# Fitting a nanobody to a Bacillus AMP-binding enzyme

How do you cover an oily patch of protein when charged side chains sit right beside it? This site on an AMP-binding enzyme from Bacillus mixes isoleucines, prolines and aromatic rings with arginine, lysine and aspartate. A binder has to shield the greasy parts from water without stranding a charge. Every structure and effect described here comes from a computer model, so treat each as plausible but untested by experiment.

The target sequence, which may be just one domain of the enzyme: VKIRGFRIELGEIESRLEMHEDINETIVTVREDEESRPYICAYITANREISLDELKGFLGEKLPDYMIPAYFVKMDKLPLTKNGKVDRKALPEPDRSAGTEAQ

The starting binder, a 117-residue nanobody: QVQLVESGGGLVQAGDSLRLSCAASGRTESLGLMGWFRQAPGKERERVASISVSDGSTDYADSVKGRFTISRDNAKRTLYLQMNTLKPEDTAVYYCAALTRNYNEYWGQGTQVTVSS

Structure prediction before any mutation:
């Protein structure tokens, strides 16, 4: 995806998250806040509750800092289209109060 | 409050090489990505190459793969673009750009590269 003209590979974030033994499925997207500022949001399904600190620490071991998502949304199941692909338009907005460190 | 200053542009012949430099100054500790963009007359500005400040991973536009190399000297806070086997199609103003970890962008004023046949 392009953010401010730079190419950022969201698939690398997804691949790293899926290496976590308790994470089942992921989708990572770029959203905009009320001021049209971009941020990365990760959607995950998991076998247990995983803290924000654990998720960021796990990603930070292998990914550069600009690739660490500002927000994580736990879902019971990722929404799918009839073709079995993730329906990105059905993904909920994150609770951005939990990620205030990014300000 | 990052300042970027490009240098090294000029007029060269097709097949020649040229190295561009970009000196970064100011509050550079927040930078996550740096890159080179170019804009030819009458065209949209396009990404040429980018490099991650933290791990050095690179990405290139298809049109320059195998010919251009982006690199960074962390100690000098300088970004480079080595341009080999230049073609007239590479003629453009080349811009240094940087993106912070929270996605604020900074741009240099550009340096002209002209490749004659």
């Amino acid at each position: 995806v392009k953010i401010r003209g730079f190419r950022i590979e969201l698939g690398e974030i997804e691949s790293r998250l899926e290496m976590h033994e308790d994470i089942n499925e992921t989708i990572v997207t770029v959203r905009e806040d009320e001021e049209s500022r971009p941020y990365i949001c990760a959607y995950i399904t998991a076998n247990r509750e995983i803290s924000l600190d654990e998720l960021k620490g796990f990603l930070g071991e292998k990914l550069p800092d600009y690739m660490i998502p500002a927000y994580f949304v736990k879902m019971d199941k990722l929404p799918l289209t009839k073709n079995g692909k993730v329906d990105r338009k059905a993904l909920p907005e994150p609770d951005r109060s939990a990620g205030t460190e990014a300000q | 409050q990052v300042q970027l200053v490009e240098s090294g542009g000029g007029l060269v012949q097709a097949g020649d090489s040229l190295r561009l430099s970009c000196a970064a100054s100011g509050r550079t500790e927040s930078l996550g990505l740096m890159g080179w963009f170019r804009q030819a007359p009458g065209k949209e500005r396009e990404r040429v190459a980018s490099i991650s400040v933290s791990d050095g991973s690179t990405d290139y536009a298809d049109s320059v793969k195998g010919r251009f190399t982006i690199s960074r000297d962390n100690a000098k806070r300088t970004l480079y673009l080595q341009m080999n086997t230049l073609k007239p199609e590479d003629t453009a103003v080349y811009y240094c750009a940087a993106l912070t970890r929270n996605y604020n962008e900074y741009w240099g004023q550009g340096t002209q590269v002209t490749v004659s046949s």

Residues are numbered straight along each chain, without an antibody numbering scheme. On the target, strands carry Ile3, Phe6, Ile8, Pro38, Tyr39 and Ile40, loops carry Arg4, Gly5 and Pro64, and Asp65 and Tyr66 are helical. Each round mutates the nanobody and compares the result with the working design, the best one so far.

## The face around the target's Phe6

What does Leu33Ile do in CDR1, where the leucine rests against the target's Phe6 and Tyr66? The modelled interaction gets stronger, and this becomes the working design. Isoleucine touches the same rings, perhaps fitting them better with its earlier branch. Elsewhere, the binder's Ser54 meets the target's Asp65, and the target's Arg7 trades contact with the binder's Arg47 for a salt bridge to the binder's Asp59. Easing that meeting of positive charges may help too.

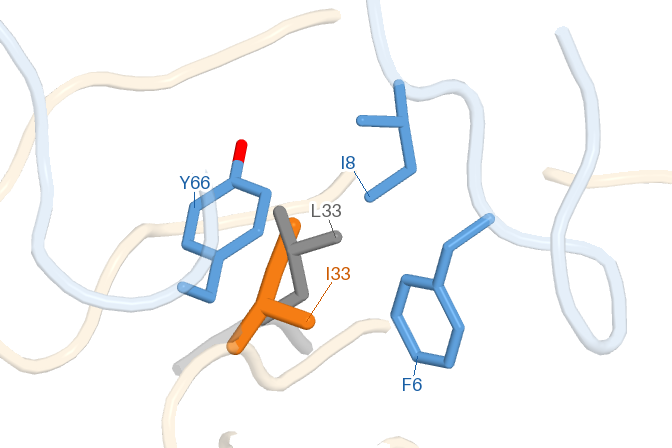
Leu33Ile beside the target's Phe6, Ile8 and Tyr66, with the old side chain gray, the new one orange and target residues blue. Throughout, dashed lines are the polar contacts of just the one model drawn; a bond that most other predictions lack is treated as absent in the text.

How about Ile33Thr/Ser57Ile/Tyr103Asp? Ile33 lies on those rings, and Ser57 grazes the target's Pro64. Tyr103, in CDR3, covers the target's Ile3, Pro38, Tyr39 and Ile40 and hydrogen-bonds to the backbone at Arg4 and Tyr66. The trio is predicted to weaken binding greatly and is dropped. The model finds no reliable pose. Making two nonpolar contacts polar is a plausible cause, though the mutations cannot be separated.

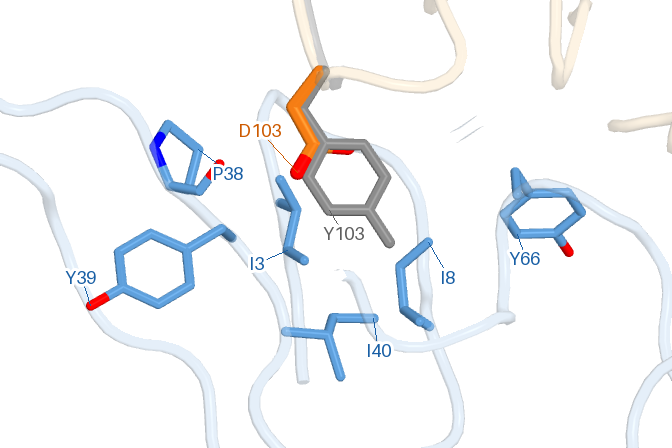
Tyr103Asp, laid onto the earlier design's pose, near the target's Ile3, Pro38, Tyr39 and Ile40.

Can Leu99Phe put a ring where CDR3's leucine presses on the target's Arg4 and Phe6? The modelled interaction gets much weaker, so leucine stays. With no dependable pose to inspect, we can only infer that the larger, rigid ring overfills the space.

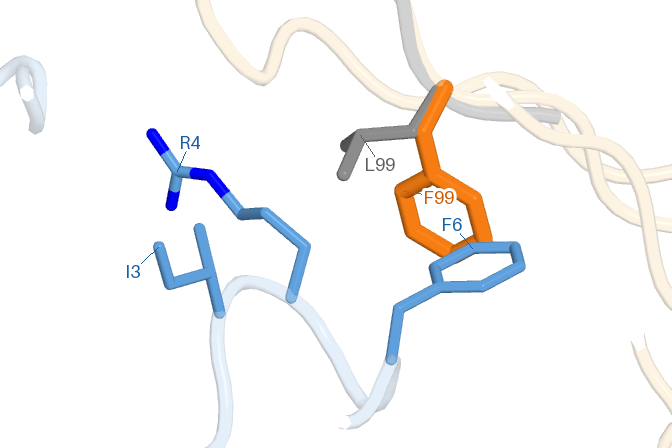
Leu99Phe, overlaid on the earlier pose, with the target's Ile3, Arg4 and Phe6.

## CDR2 and the neighboring loops

What happens with Ser52Asn, at a CDR2 serine that only brushes the target's Pro64 and Tyr66? It is predicted to weaken binding sharply and is set aside. The binder has no convincing placement, possibly because the amide is too bulky and polar for a spot beside these rings.

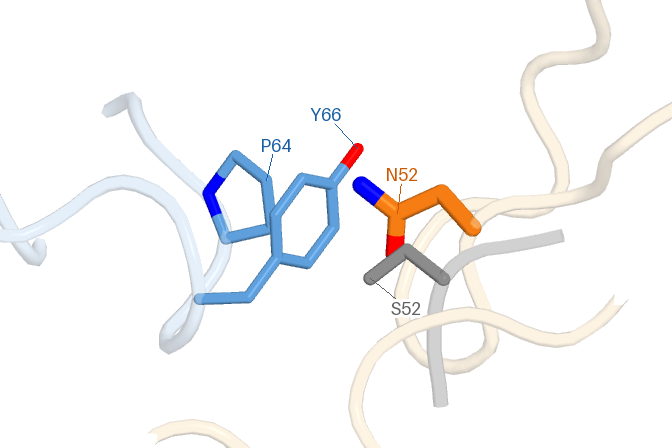
Ser52Asn next to the target's Pro64 and Tyr66.

And Asp55Val/Arg101Asn/Tyr103Met? Asp55 leans on the target's Pro64. Arg101 forms a salt bridge with the target's Asp65 and touches its Gln103, while the binder's Tyr103 covers the patch around Ile3. The modelled interaction gets weaker, and the working design stands. The pose is uncertain. Losing both a charge pair and an aromatic ring could explain the decline, but no single mutation can be blamed.

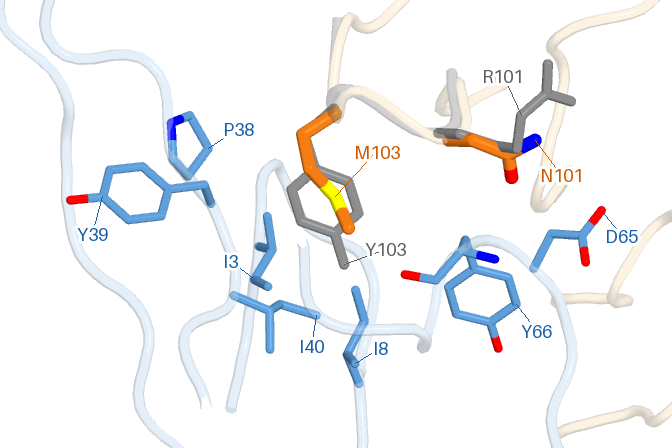
Tyr103Met and Arg101Asn with the target's Ile3, Pro38, Ile40, Asp65 and Tyr66.

What of Ile33Lys/Asn102Ser/Tyr103Arg? Ile33 sits on the target's Phe6 and Tyr66, Asn102 skims its Pro38, and Tyr103 fills the Ile3 patch. Together they are predicted to weaken binding severely, and none is kept. No trustworthy pose emerges. The combination brings positive charges to largely nonpolar surfaces, where shedding their water would probably be costly.

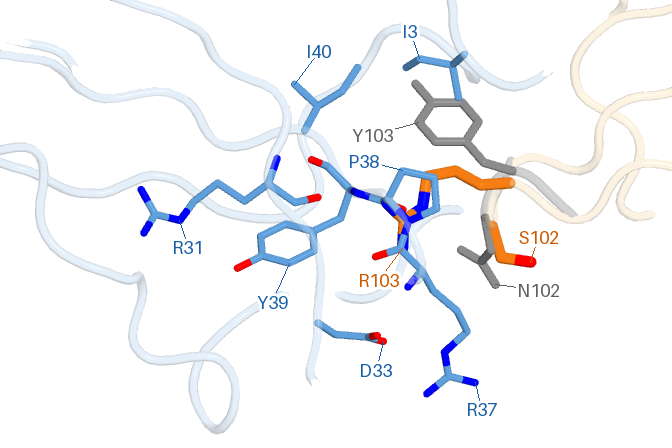
Tyr103Arg and Asn102Ser, placed on the earlier pose, near the target's Ile3, Arg31, Arg37, Pro38 and Ile40.

How does Ser50Lys fare, given that this serine packs against the target's Phe6? The modelled interaction gets far weaker, so serine remains. The model cannot settle on a pose. A long lysine may lack room here, and the target's nearby Arg7 could repel it.

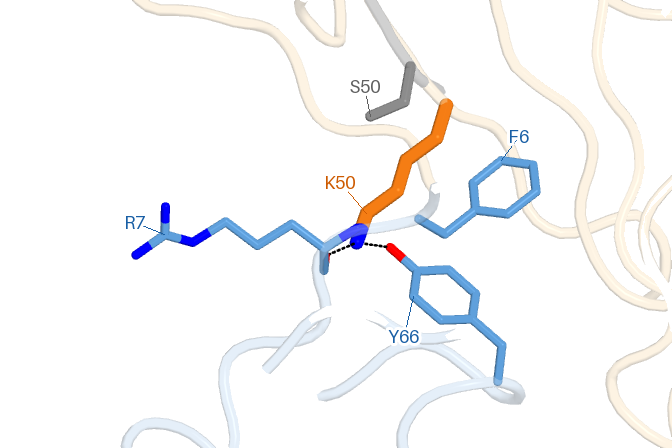
Ser50Lys beside the target's Phe6, Arg7 and Tyr66.

What if Ser52Ala removes the hydroxyl from the serine that brushes the target's Pro64 and Tyr66? This is predicted to strengthen binding and joins the working design. Alanine now packs properly on both residues, although the binder's Asp59 loses its salt bridge to the target's Arg7. Given the asparagine result, the spot seems to suit something small and nonpolar.

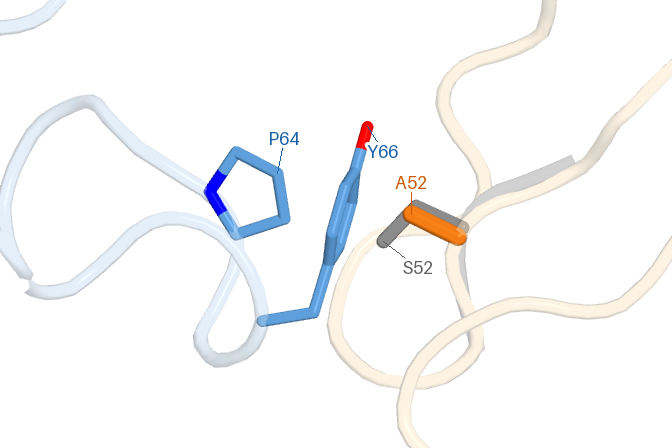
Ser52Ala against the target's Pro64 and Tyr66.

## CDR3 against the target's strands

What does Tyr103Glu do? In the working design, this tyrosine contacts the target's Ile3, Ile8, Pro38 and Ile40 and hydrogen-bonds to the backbone of Tyr66. The modelled interaction gets much weaker, and the mutation is discarded. No credible pose remains. With only this position changed, the likely lesson is that a carboxylate is a poor substitute for a ring among hydrocarbon side chains.

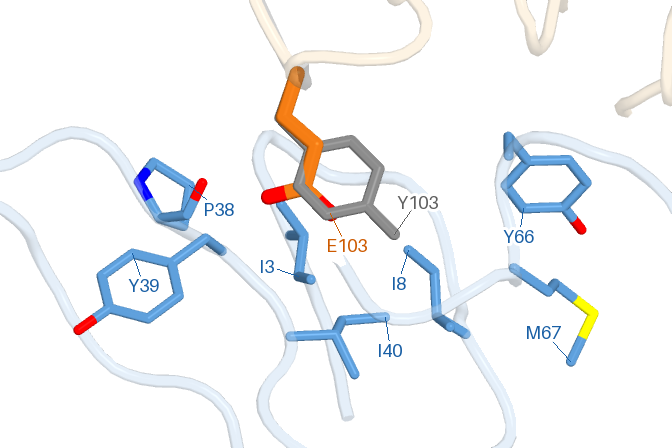
Tyr103Glu, superimposed on the earlier pose, among the target's Ile3, Ile8, Pro38, Ile40 and Tyr66.

Is there room for Ala98Thr, where alanine makes only glancing contact with the target's Phe6? The change is predicted to weaken binding, so it is not carried forward. Threonine touches Phe6 just as faintly, and the contacts do not explain the loss. Its branched side chain may disturb the base of CDR3.

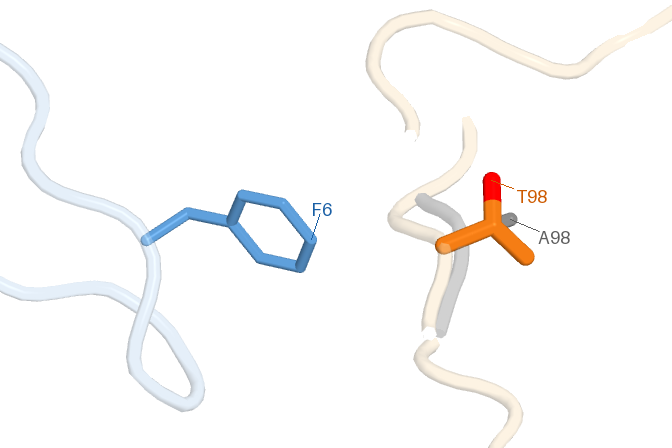
Ala98Thr near the target's Phe6.

Does Ala98Val, a nonpolar replacement for the same alanine at the edge of Phe6, behave differently? The modelled interaction gets weaker again, this time by a wide margin, and alanine stays. The pose is no longer reliable. Valine and threonine have similar shapes, so bulk or branching looks a likelier problem than polarity.

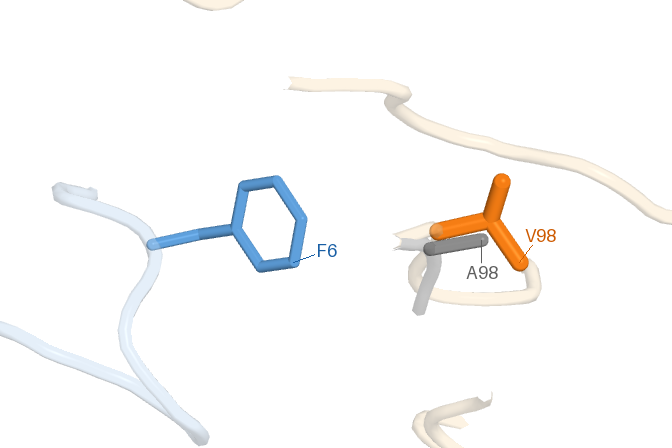
Ala98Val near the target's Phe6.

Could Tyr103Asn, with a neutral amide, take over the tyrosine's packing around the target's Ile3 and its hydrogen bond to Tyr66? It is predicted to weaken binding heavily and is rejected. The model offers no firm placement. Asparagine is probably too short and polar to cover the patch, suggesting that charge was not glutamate's only problem.

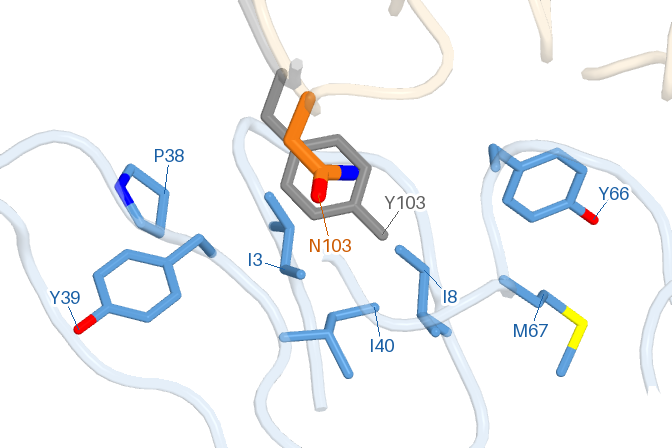
Tyr103Asn with the target's Ile3, Ile8, Pro38, Ile40 and Tyr66.

## The Pro64 edge and the Ile3 patch

What comes of Asp55Asn, which neutralizes the CDR2 residue resting on the target's Pro64? The modelled interaction gets stronger, and the working design takes it on. Asparagine keeps the Pro64 contact, and the salt bridge from the binder's Asp59 to the target's Arg7 returns. An amide may be easier than a charge to hold against proline, though the local contacts alone do not explain the gain.

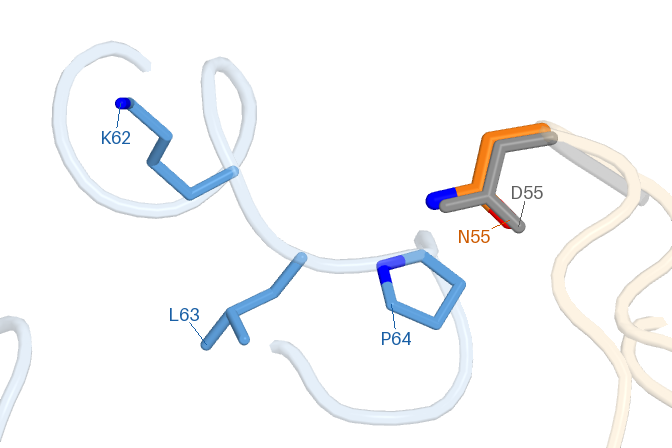
Asp55Asn beside the target's Lys62, Leu63 and Pro64.

How does Ser30Val/Asn55Tyr/Ala98Lys play out? Ser30 has no lasting contact with the target, Asn55 lies on its Pro64, and Ala98 just reaches its Phe6. The set is predicted to weaken binding drastically and is abandoned. There is no clear pose. Lysine at 98 would fit the earlier trouble with larger residues there, but either other mutation could contribute.

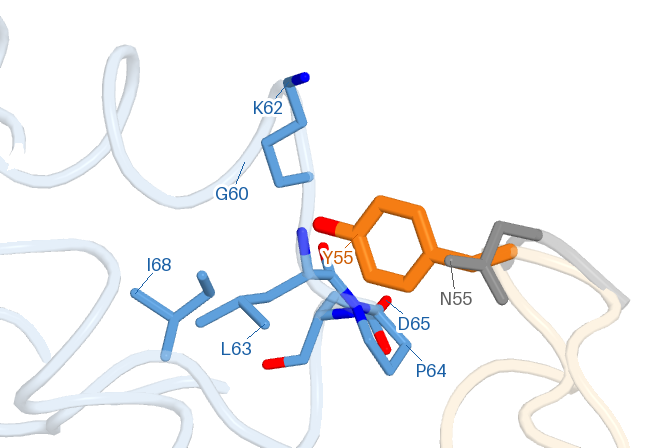
Asn55Tyr, laid onto the earlier pose, near the target's Lys62, Leu63, Pro64 and Asp65.

What about Ser30Asp/Tyr103Phe/Glu105Gly? Ser30 makes no steady target contact, Tyr103 covers the Ile3 patch and hydrogen-bonds to the target's Tyr66 backbone, and Glu105 packs on the target's Arg4. The modelled interaction gets stronger, and all three enter the working design. Phe103 packs on the target's Ile3, Pro38, Tyr39 and Ile40, and makes a backbone hydrogen bond to Arg4, as tyrosine did in an earlier design. Gly105 only grazes Arg4, and Asp30 still has no steady partner. The credit cannot be divided, but the tyrosine hydroxyl and its bond to Tyr66 appear dispensable.

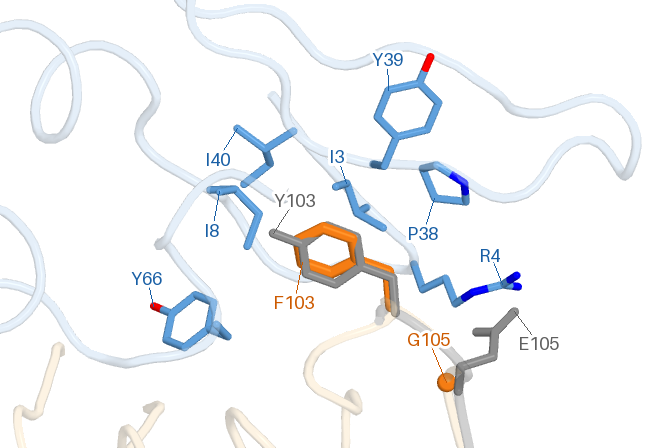
Tyr103Phe and Glu105Gly with the target's Ile3, Arg4, Pro38, Tyr39 and Ile40.

Where does Ala52Arg lead, replacing the methyl group tucked against the target's Pro64 and Tyr66? It is predicted to weaken binding a great deal, so alanine is retained. No stable placement is found. Like asparagine, arginine is probably too large and polar for this space, even with target glutamates in the vicinity.

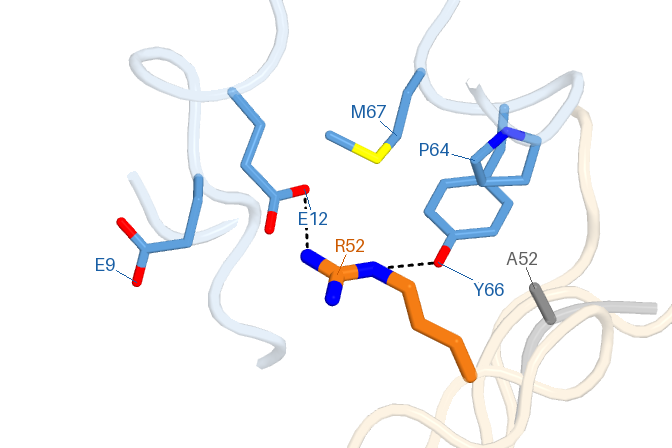
Ala52Arg near the target's Glu9, Glu12, Pro64 and Tyr66.

What does Phe103Asp do to the contact with the target's Ile3, Pro38, Tyr39 and Ile40? The modelled interaction gets far weaker, and phenylalanine stays. The model again lacks a dependable pose. As with glutamate, the likely cost is an uncovered oily surface with a charge next to it.

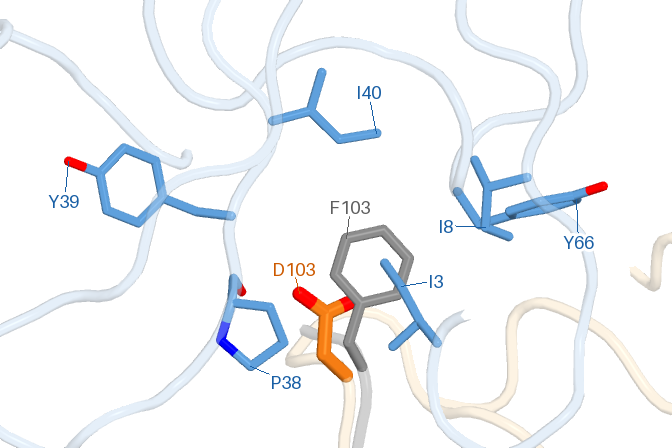
Phe103Asp, overlaid on the earlier pose, among the target's Ile3, Pro38, Tyr39 and Ile40.

## What this target wants from a binder

The best design overall carries Ser30Asp/Leu33Ile/Ser52Ala/Asp55Asn/Tyr103Phe/Glu105Gly. Its modelled interaction is much stronger than the starting one, though the predicted interface is only moderately certain.

Its sequence: QVQLVESGGGLVQAGDSLRLSCAASGRTEDLGIMGWFRQAPGKERERVASIAVSNGSTDYADSVKGRFTISRDNAKRTLYLQMNTLKPEDTAVYYCAALTRNFNGYWGQGTQVTVSS

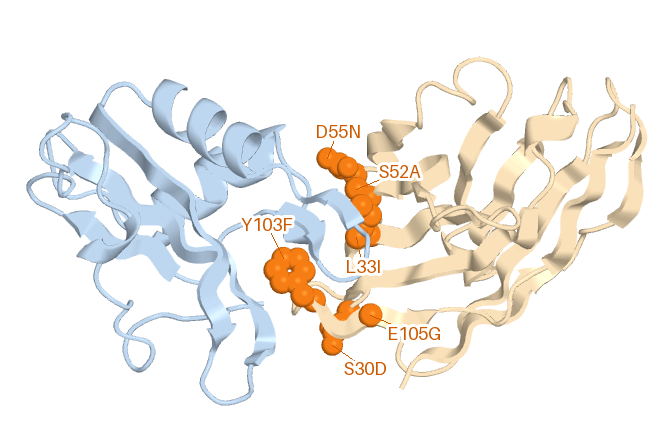
The whole final complex, with the target pale blue, the binder pale orange and side chains that differ from the start as orange spheres.

The predictions favor an aromatic ring at binder position 103, covering the target's Ile3, Pro38, Tyr39 and Ile40. Phenylalanine and tyrosine both serve. Around the target's Phe6, they favor closely fitted nonpolar side chains: the binder's Ile33 and Leu99, alongside Phe37 and Ala97, which were never varied.

At the target's Pro64 and Tyr66, the preferred binder residue is alanine at 52, with a neutral asparagine at 55 resting on the proline. The target's Asp65 takes a salt bridge from the binder's Arg101 and a backbone hydrogen bond from Ser54, although neither was tested on its own.

The predictions argue against acidic or small polar residues at binder position 103, a ring at 99, lysine at 50, and larger side chains at 52 or 98. On the whole they favor keeping the oily surfaces snugly covered and placing charge where it has a partner.